Tuning a nanobody against a bacterial triple tyrosine motif protein

The surface this nanobody covers is a stretch of beta strands with loops at its edge. Aromatic and other greasy side chains lie among charged and polar ones, offering both hydrophobic contact and hydrogen bonds. The target is a bacterial triple tyrosine motif-containing protein, possibly just one domain of it. Every structure and outcome here is a computer prediction, not a laboratory measurement.

Target sequence: QDDVSISKAKLEKVEVSYNGNVITNGEIGVEKNYVIKGYGNSENGVLYQFWVKDLSTNSWTMIRDYGETNSFNYTPTKAGKYLIGIHVKDKYSKENLDDFIYENYDVSISKAKLEKVEVSYNGNV

Starting nanobody: QVQLVESGGGLAKPGGSLRLSCVATGTLRNVLEMGWYRQAPGKDRELVAEIIYRGITNYADSVKGRFTISRDDAKNAVYLQMSDLKSEDTAVYYCNILRLSGDASSSDLEYYWGQGTRVTVSS

A model of the two together, with the target as the first chain:
Amino acid sequence: QDDVSISKAKLEKVEVSYNGNVITNGEIGVEKNYVIKGYGNSENGVLYQFWVKDLSTNSWTMIRDYGETNSFNYTPTKAGKYLIGIHVKDKYSKENLDDFIYENYDVSISKAKLEKVEVSYNGNV
Amino acid sequence: QVQLVESGGGLAKPGGSLRLSCVATGTLRNVLEMGWYRQAPGKDRELVAEIIYRGITNYADSVKGRFTISRDDAKNAVYLQMSDLKSEDTAVYYCNILRLSGDASSSDLEYYWGQGTRVTVSS
Repeated sequence: QDDVSISKAKLEKVEVSYNGNVITNGEIGVEKNYVIKGYGNSENGVLYQFWVKDLSTNSWTMIRDYGETNSFNYTPTKAGKYLIGIHVKDKYSKENLDDFIYENYDVSISKAKLEKVEVSYNGNV
Repeated sequence: QVQLVESGGGLAKPGGSLRLSCVATGTLRNVLEMGWYRQAPGKDRELVAEIIYRGITNYADSVKGRFTISRDDAKNAVYLQMSDLKSEDTAVYYCNILRLSGDASSSDLEYYWGQGTRVTVSS
């Protein structure tokens, strides 16, 4: 198809949600499960790749390589300041990256998670 | 092969200003970030400033309010405006460009570095 090589995916929005509620203040917790979701458009289908950058170490981690599913379950393990984002490309793109969005997140330690660890002790005398 | 060409380094007095420029030659695709690092004698290379998607910027605490990073995507260029220079800013400054590999089967990041430009702030 003559126009396939020109077609590029566009990423309109990235959302991070917890229990179905979109995070709007950029604050998330360690050991909580979030859904990272991309909203892309492309002529031949969109592939989504998920990344996190740790701003304290200046390091990038790919948390999921390109695939057709537009969401990823992500559980942060370390407190700090991060970028969370998505790369997209058209299924037939000749580039390895057509568009991307990143947003800032502050990750903090969850008190509720620590209390659950104590309650789950199973030692009877 | 992509090369980074840096300019604008040199001598400055305390309180002075310099503007560093870095331009990539050749074709450069899949760029995620552009930035400046520096290395003073006896110290590790450290991030000075970086610029990512649509102007998301990150600065070392020691340069906030004094240095400004900018980019020109049409030229694959990144700039560092340095103001209110201090003797502790003396270092070799390295341009950095980070991209996602052009190999569609790879998730590797590719880092490109300039050869460095010396900035000396004489007290």

Numbering runs sequentially along each chain, without an antibody scheme. Mutations are always the binder's, and three-letter names like Trp60 are the target's unless marked otherwise. Each round builds on the template, the best design so far.

1. Asparagine 30 to histidine changes a CDR1 residue resting against Leu97. Predicted affinity matches the template's. The histidine hydrogen bonds to Glu95 and touches Asn96 and Leu97, but these contacts bring no clear gain, so asparagine stays.

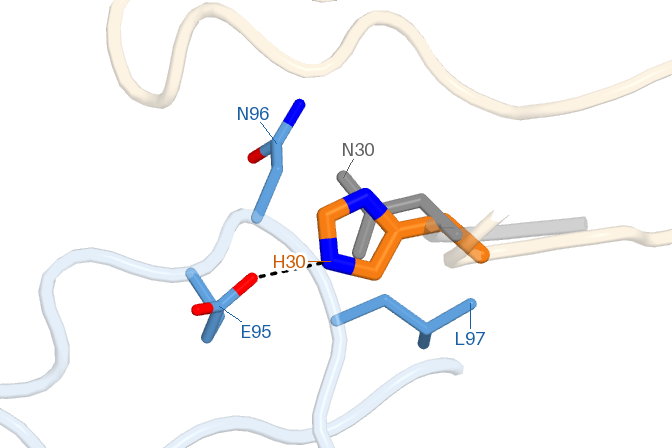
Binder asparagine 30 (gray) to histidine (orange), with the target's Glu95, Asn96 and Leu97 in blue. Here and below, any dashes link polar atoms that lie close in one sampled model; some don't hold up in repeat predictions, and the text doesn't count them.

2. Arginine 29 to serine and leucine 32 to arginine in CDR1 come with tyrosine 53 to tryptophan in CDR2. The originals form a salt bridge with Glu95, touch His87, and lie against Phe100 and Ile101, respectively. Predicted affinity goes down sharply, and the binder cannot be placed reliably. Losing a salt bridge or pushing a charge among aromatic rings could each hurt, but the effects cannot be separated.

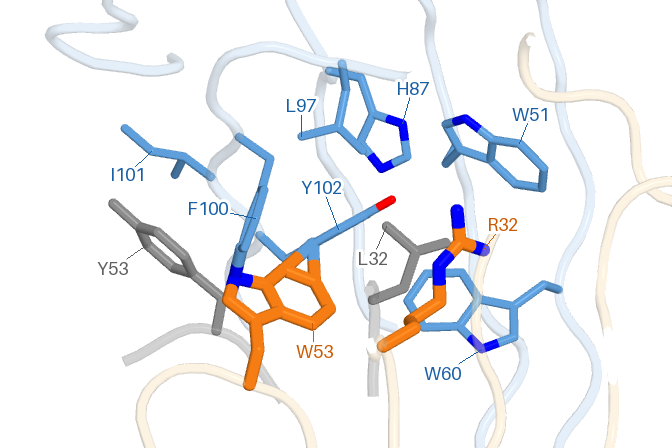
Tyrosine 53 to tryptophan and leucine 32 to arginine, with target residues including Trp60, His87 and Phe100.

3. Leucine 32 to isoleucine, alone, reshapes the side chain touching His87. With it in place, modelled binding is stronger. Isoleucine keeps His87 and also reaches Trp60 and Phe100, so its earlier branch point probably fits better among these rings. This becomes the template.

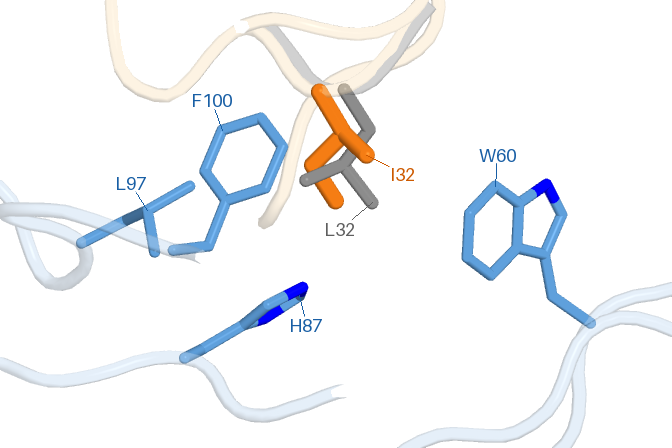
Leucine 32 to isoleucine, amid the target's Trp60, His87, Leu97 and Phe100.

4. Leucine 98 to phenylalanine enlarges a CDR3 residue lying against Trp60. The mutant is predicted to bind far less avidly. Phenylalanine still meets Trp60, but the binder's Leu109 loses its contact there, suggesting that the ring crowds its neighbor. Leucine stays.

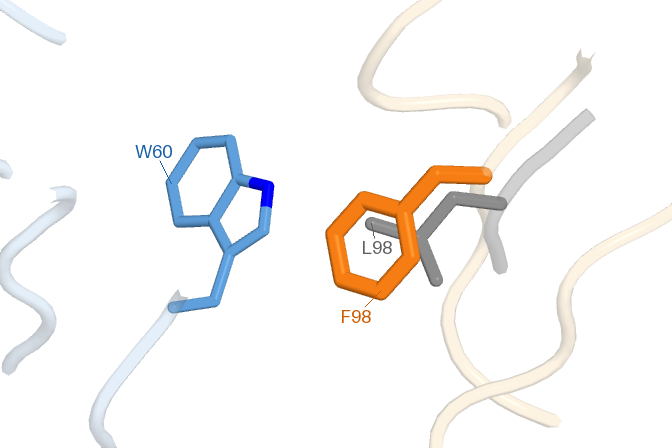
Leucine 98 to phenylalanine, beside the target's Trp60.

5. Glutamate 50 to isoleucine in CDR2 joins serine 107 to alanine and leucine 109 to valine in CDR3. The glutamate pairs with Lys53, the serine touches Met62 and hydrogen bonds to Asp65, and the leucine spans Trp51 and Trp60. For predicted binding, the set is strongly detrimental and is dropped. Isoleucine touches Lys53 without balancing its charge, alanine only grazes Trp51, and valine misses Trp60. Any of these could contribute.

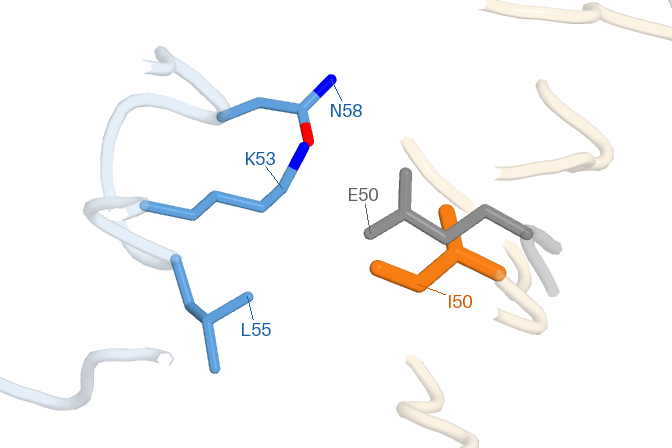
Glutamate 50 to isoleucine, near the target's Lys53, Leu55 and Asn58.

6. Serine 106 to phenylalanine alters a CDR3 residue with a backbone hydrogen bond to Asn96. Introducing it lowers predicted affinity. The ring merely brushes Asp65, and the backbone bonds to Asn96 from both this position and the binder's Asp103 disappear. The bulk probably shifts the loop, and serine stays.

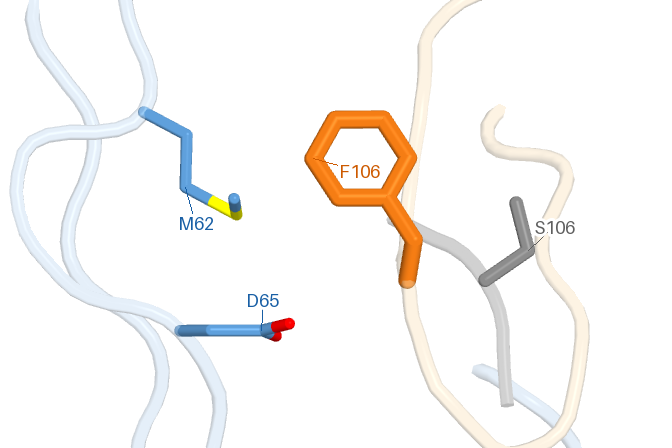
Serine 106 to phenylalanine, with the target's Met62 and Asp65.

7. Tyrosine 53 to phenylalanine removes the hydroxyl from a ring lying against Phe100. Computed affinity decreases relative to the template, which stands. The Phe100 contact survives, so the contacts do not explain the drop.

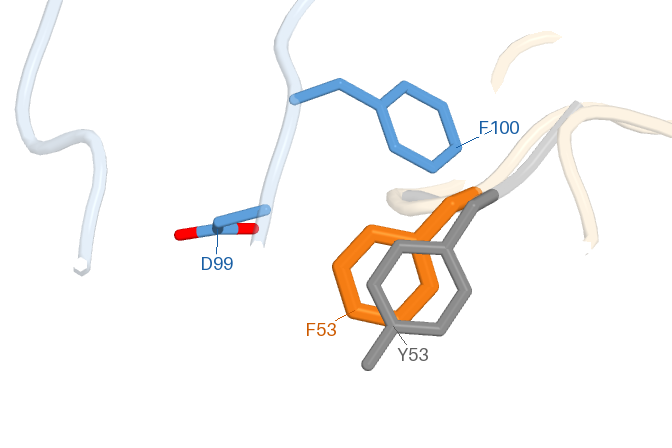
Tyrosine 53 to phenylalanine, by the target's Asp99 and Phe100.

8. Aspartate 103 to glutamate lengthens a CDR3 residue with a backbone hydrogen bond to Asn96. Predicted affinity stays about the same. The bond persists, as seems reasonable for one that does not use the side chain. The template is unchanged.

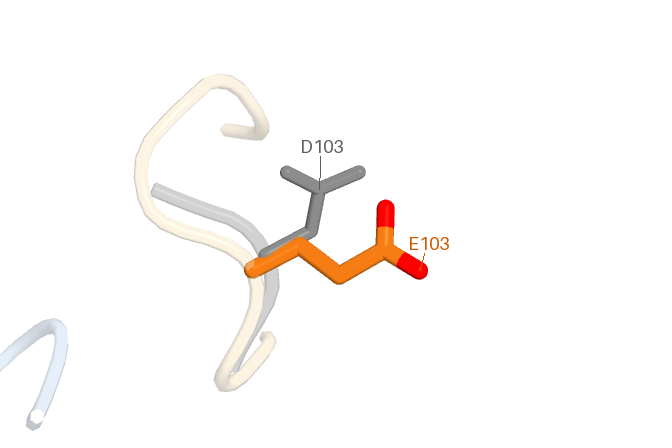
Aspartate 103 to glutamate, with no target residue close enough to draw.

9. Tyrosine 53 to glycine removes the whole side chain lying against Phe100. Binding is predicted to be stronger, making this the template. Glycine hardly contacts Phe100 and Tyr102, but the binder's Ile52 gains Lys53 and Leu83, and its Ile32 trades His87 for Tyr102. Its Glu33 and Leu98 lose some contact with Trp60. Extra room or backbone freedom may let the neighboring residues settle better.

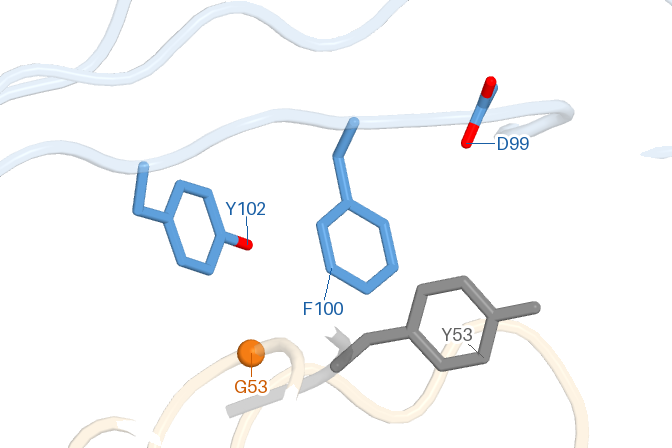
Tyrosine 53 to glycine, near the target's Asp99, Phe100 and Tyr102.

10. Asparagine 30 to histidine returns on the new template, where asparagine still touches Leu97. The mutant should bind about as well as the template does. Histidine repeats its earlier contacts and adds a hydrogen bond to the Leu97 backbone, again without a clear benefit, so asparagine stays.

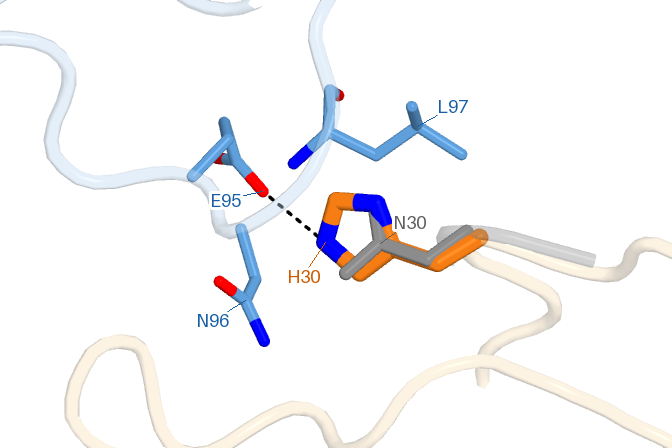
Asparagine 30 to histidine, alongside the target's Glu95, Asn96 and Leu97.

11. Isoleucine 56 to valine in CDR2 accompanies leucine 100 to serine and aspartate 103 to asparagine in CDR3. The isoleucine touches Leu83 and Tyr102, the leucine touches Asn96, and the aspartate makes its backbone bond to Asn96. The combination is highly detrimental to predicted binding and is discarded. Valine loses Tyr102, serine contacts Leu97 instead, and asparagine only skims Asn96. Thinner hydrophobic contact and the missing bond may share the blame.

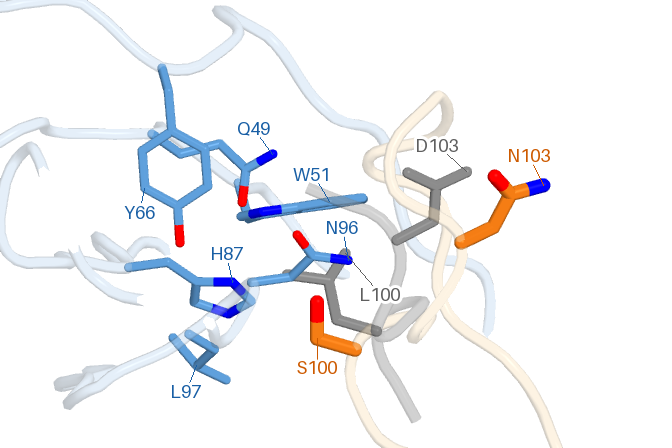
Leucine 100 to serine and aspartate 103 to asparagine, with target residues including Trp51, Asn96 and Leu97.

12. Isoleucine 52 to arginine, glycine 53 to serine and asparagine 58 to threonine all fall in CDR2. The isoleucine nestles among Lys53, Trp60, Leu83 and Tyr102, while the glycine lightly touches Phe100 and Tyr102, and the asparagine grazes Leu55. Introducing them greatly lowers predicted affinity and leaves no trustworthy binding arrangement. Arginine in a greasy site beside Lys53 is a plausible cause, though untested alone. The template stands.

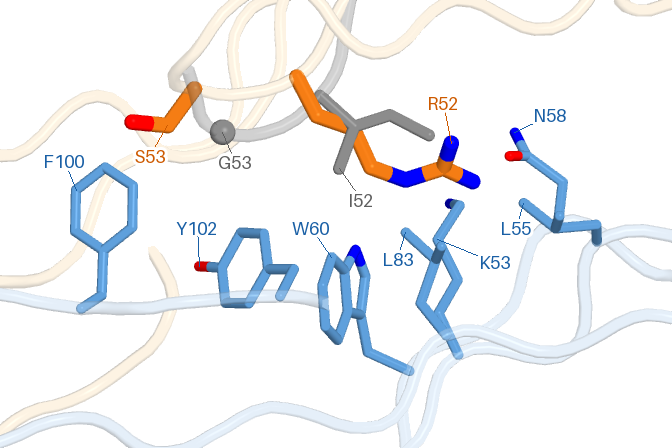
Isoleucine 52 to arginine and glycine 53 to serine, laid onto the template's pose, with target residues including Lys53, Trp60 and Tyr102.

13. Glycine 53 to valine adds a branched side chain where there is only faint contact with Phe100 and Tyr102. Computed affinity decreases steeply. Valine meets Phe100, but the binder's Ile32 and Ile52 both lose Tyr102, and its Ile52 loses Lys53. This supports the idea that glycine helps by accommodating its neighbors, and it stays.

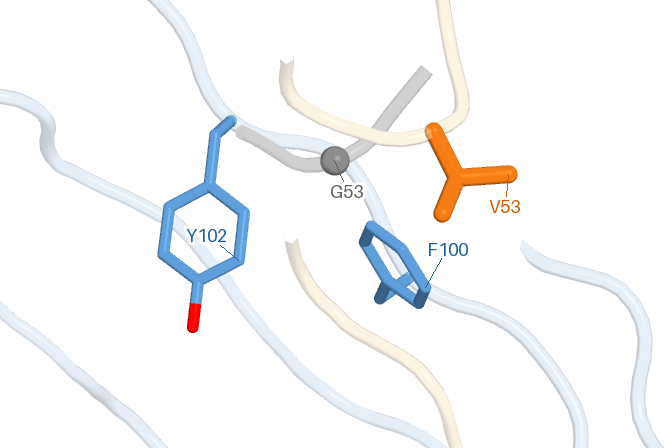
Glycine 53 to valine, facing the target's Phe100 and Tyr102.

14. Arginine 54 to lysine in CDR2 comes with glycine 102 to histidine and alanine 104 to proline in CDR3. The arginine forms a salt bridge with Asp99 and lies against Phe100, hydrogen bonding to its backbone. The other two brush Asn96, the alanine also Lys89. Predicted affinity goes up, and all three enter the template. Lysine preserves arginine's contacts, though near the like-charged Lys10, while histidine and proline touch the target only lightly. The binder's Asn30 gains a bond to the Glu95 backbone, and its Leu98 regains Trp60. Proline might stiffen CDR3, but no single mutation can be credited.

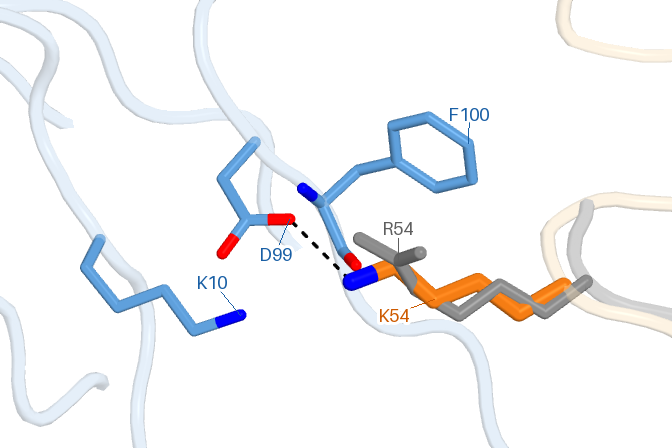
Arginine 54 to lysine, with the target's Lys10, Asp99 and Phe100.

15. Glutamate 50 to threonine, glycine 53 to arginine and leucine 98 to proline replace the partner of Lys53, the light contact with Phe100 and Tyr102, and a contact with Trp60. Modelled binding is much weaker, so none is kept. Threonine forms no salt bridge, arginine leans on Phe100, and proline still touches Trp60, while the binder's Ile32 loses Trp60 and Tyr102. Each position has featured in earlier losses, so the cause may be shared.

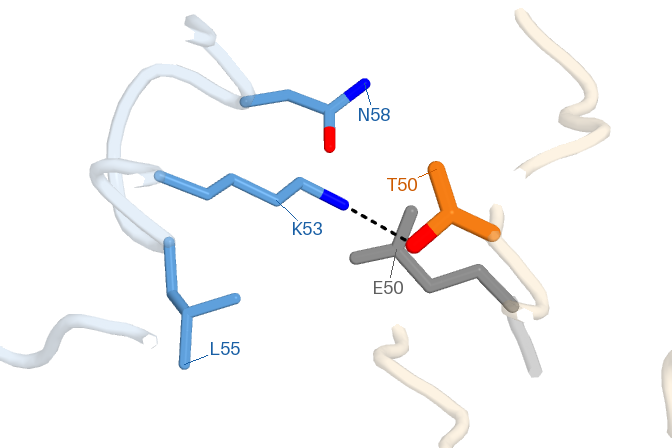
Glutamate 50 to threonine, near the target's Lys53, Leu55 and Asn58.

The best design comes from round 14 and carries isoleucine 32, glycine 53, lysine 54, histidine 102 and proline 104. Its interface is confidently modelled, and its predicted binding is far better than the starting design's.

Final nanobody: QVQLVESGGGLAKPGGSLRLSCVATGTLRNVIEMGWYRQAPGKDRELVAEIIGKGITNYADSVKGRFTISRDDAKNAVYLQMSDLKSEDTAVYYCNILRLSHDPSSSDLEYYWGQGTRVTVSS

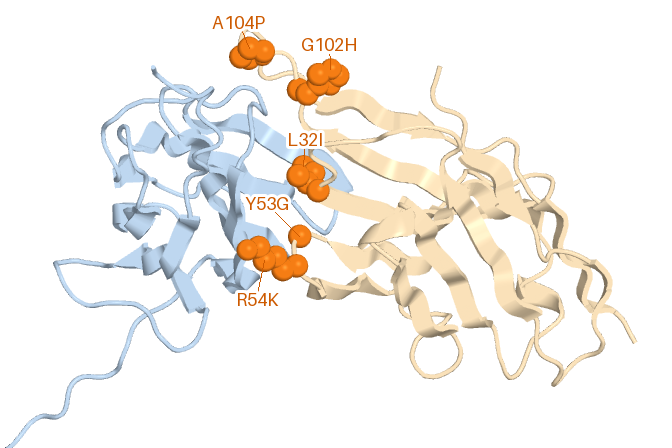
The final complex, with the target in pale blue, the binder in pale orange and changed side chains as orange spheres.

For this target, the predictions favor aliphatic side chains over the hydrophobic patch: isoleucines at binder positions 32, 52 and 56 around Tyr102, Trp60 and Leu83, and leucines at 98 and 109 against Trp60. Position 53 does best as glycine among the residues tried.

The favored design also matches charges, with glutamates 33 and 50 facing Lys53, arginine 29 facing Glu95, and lysine 54 facing Asp99, though none of these pairs is tested alone. In CDR3, positions 101, 103 and 106 make backbone bonds to Asn96, and serine 107 bonds to Gln49 and Asp65. The predictions argue against phenylalanine at 98 or 106, valine or a ring at 53 and, less certainly, removing the acid at 50 or putting arginine at 32 or 52.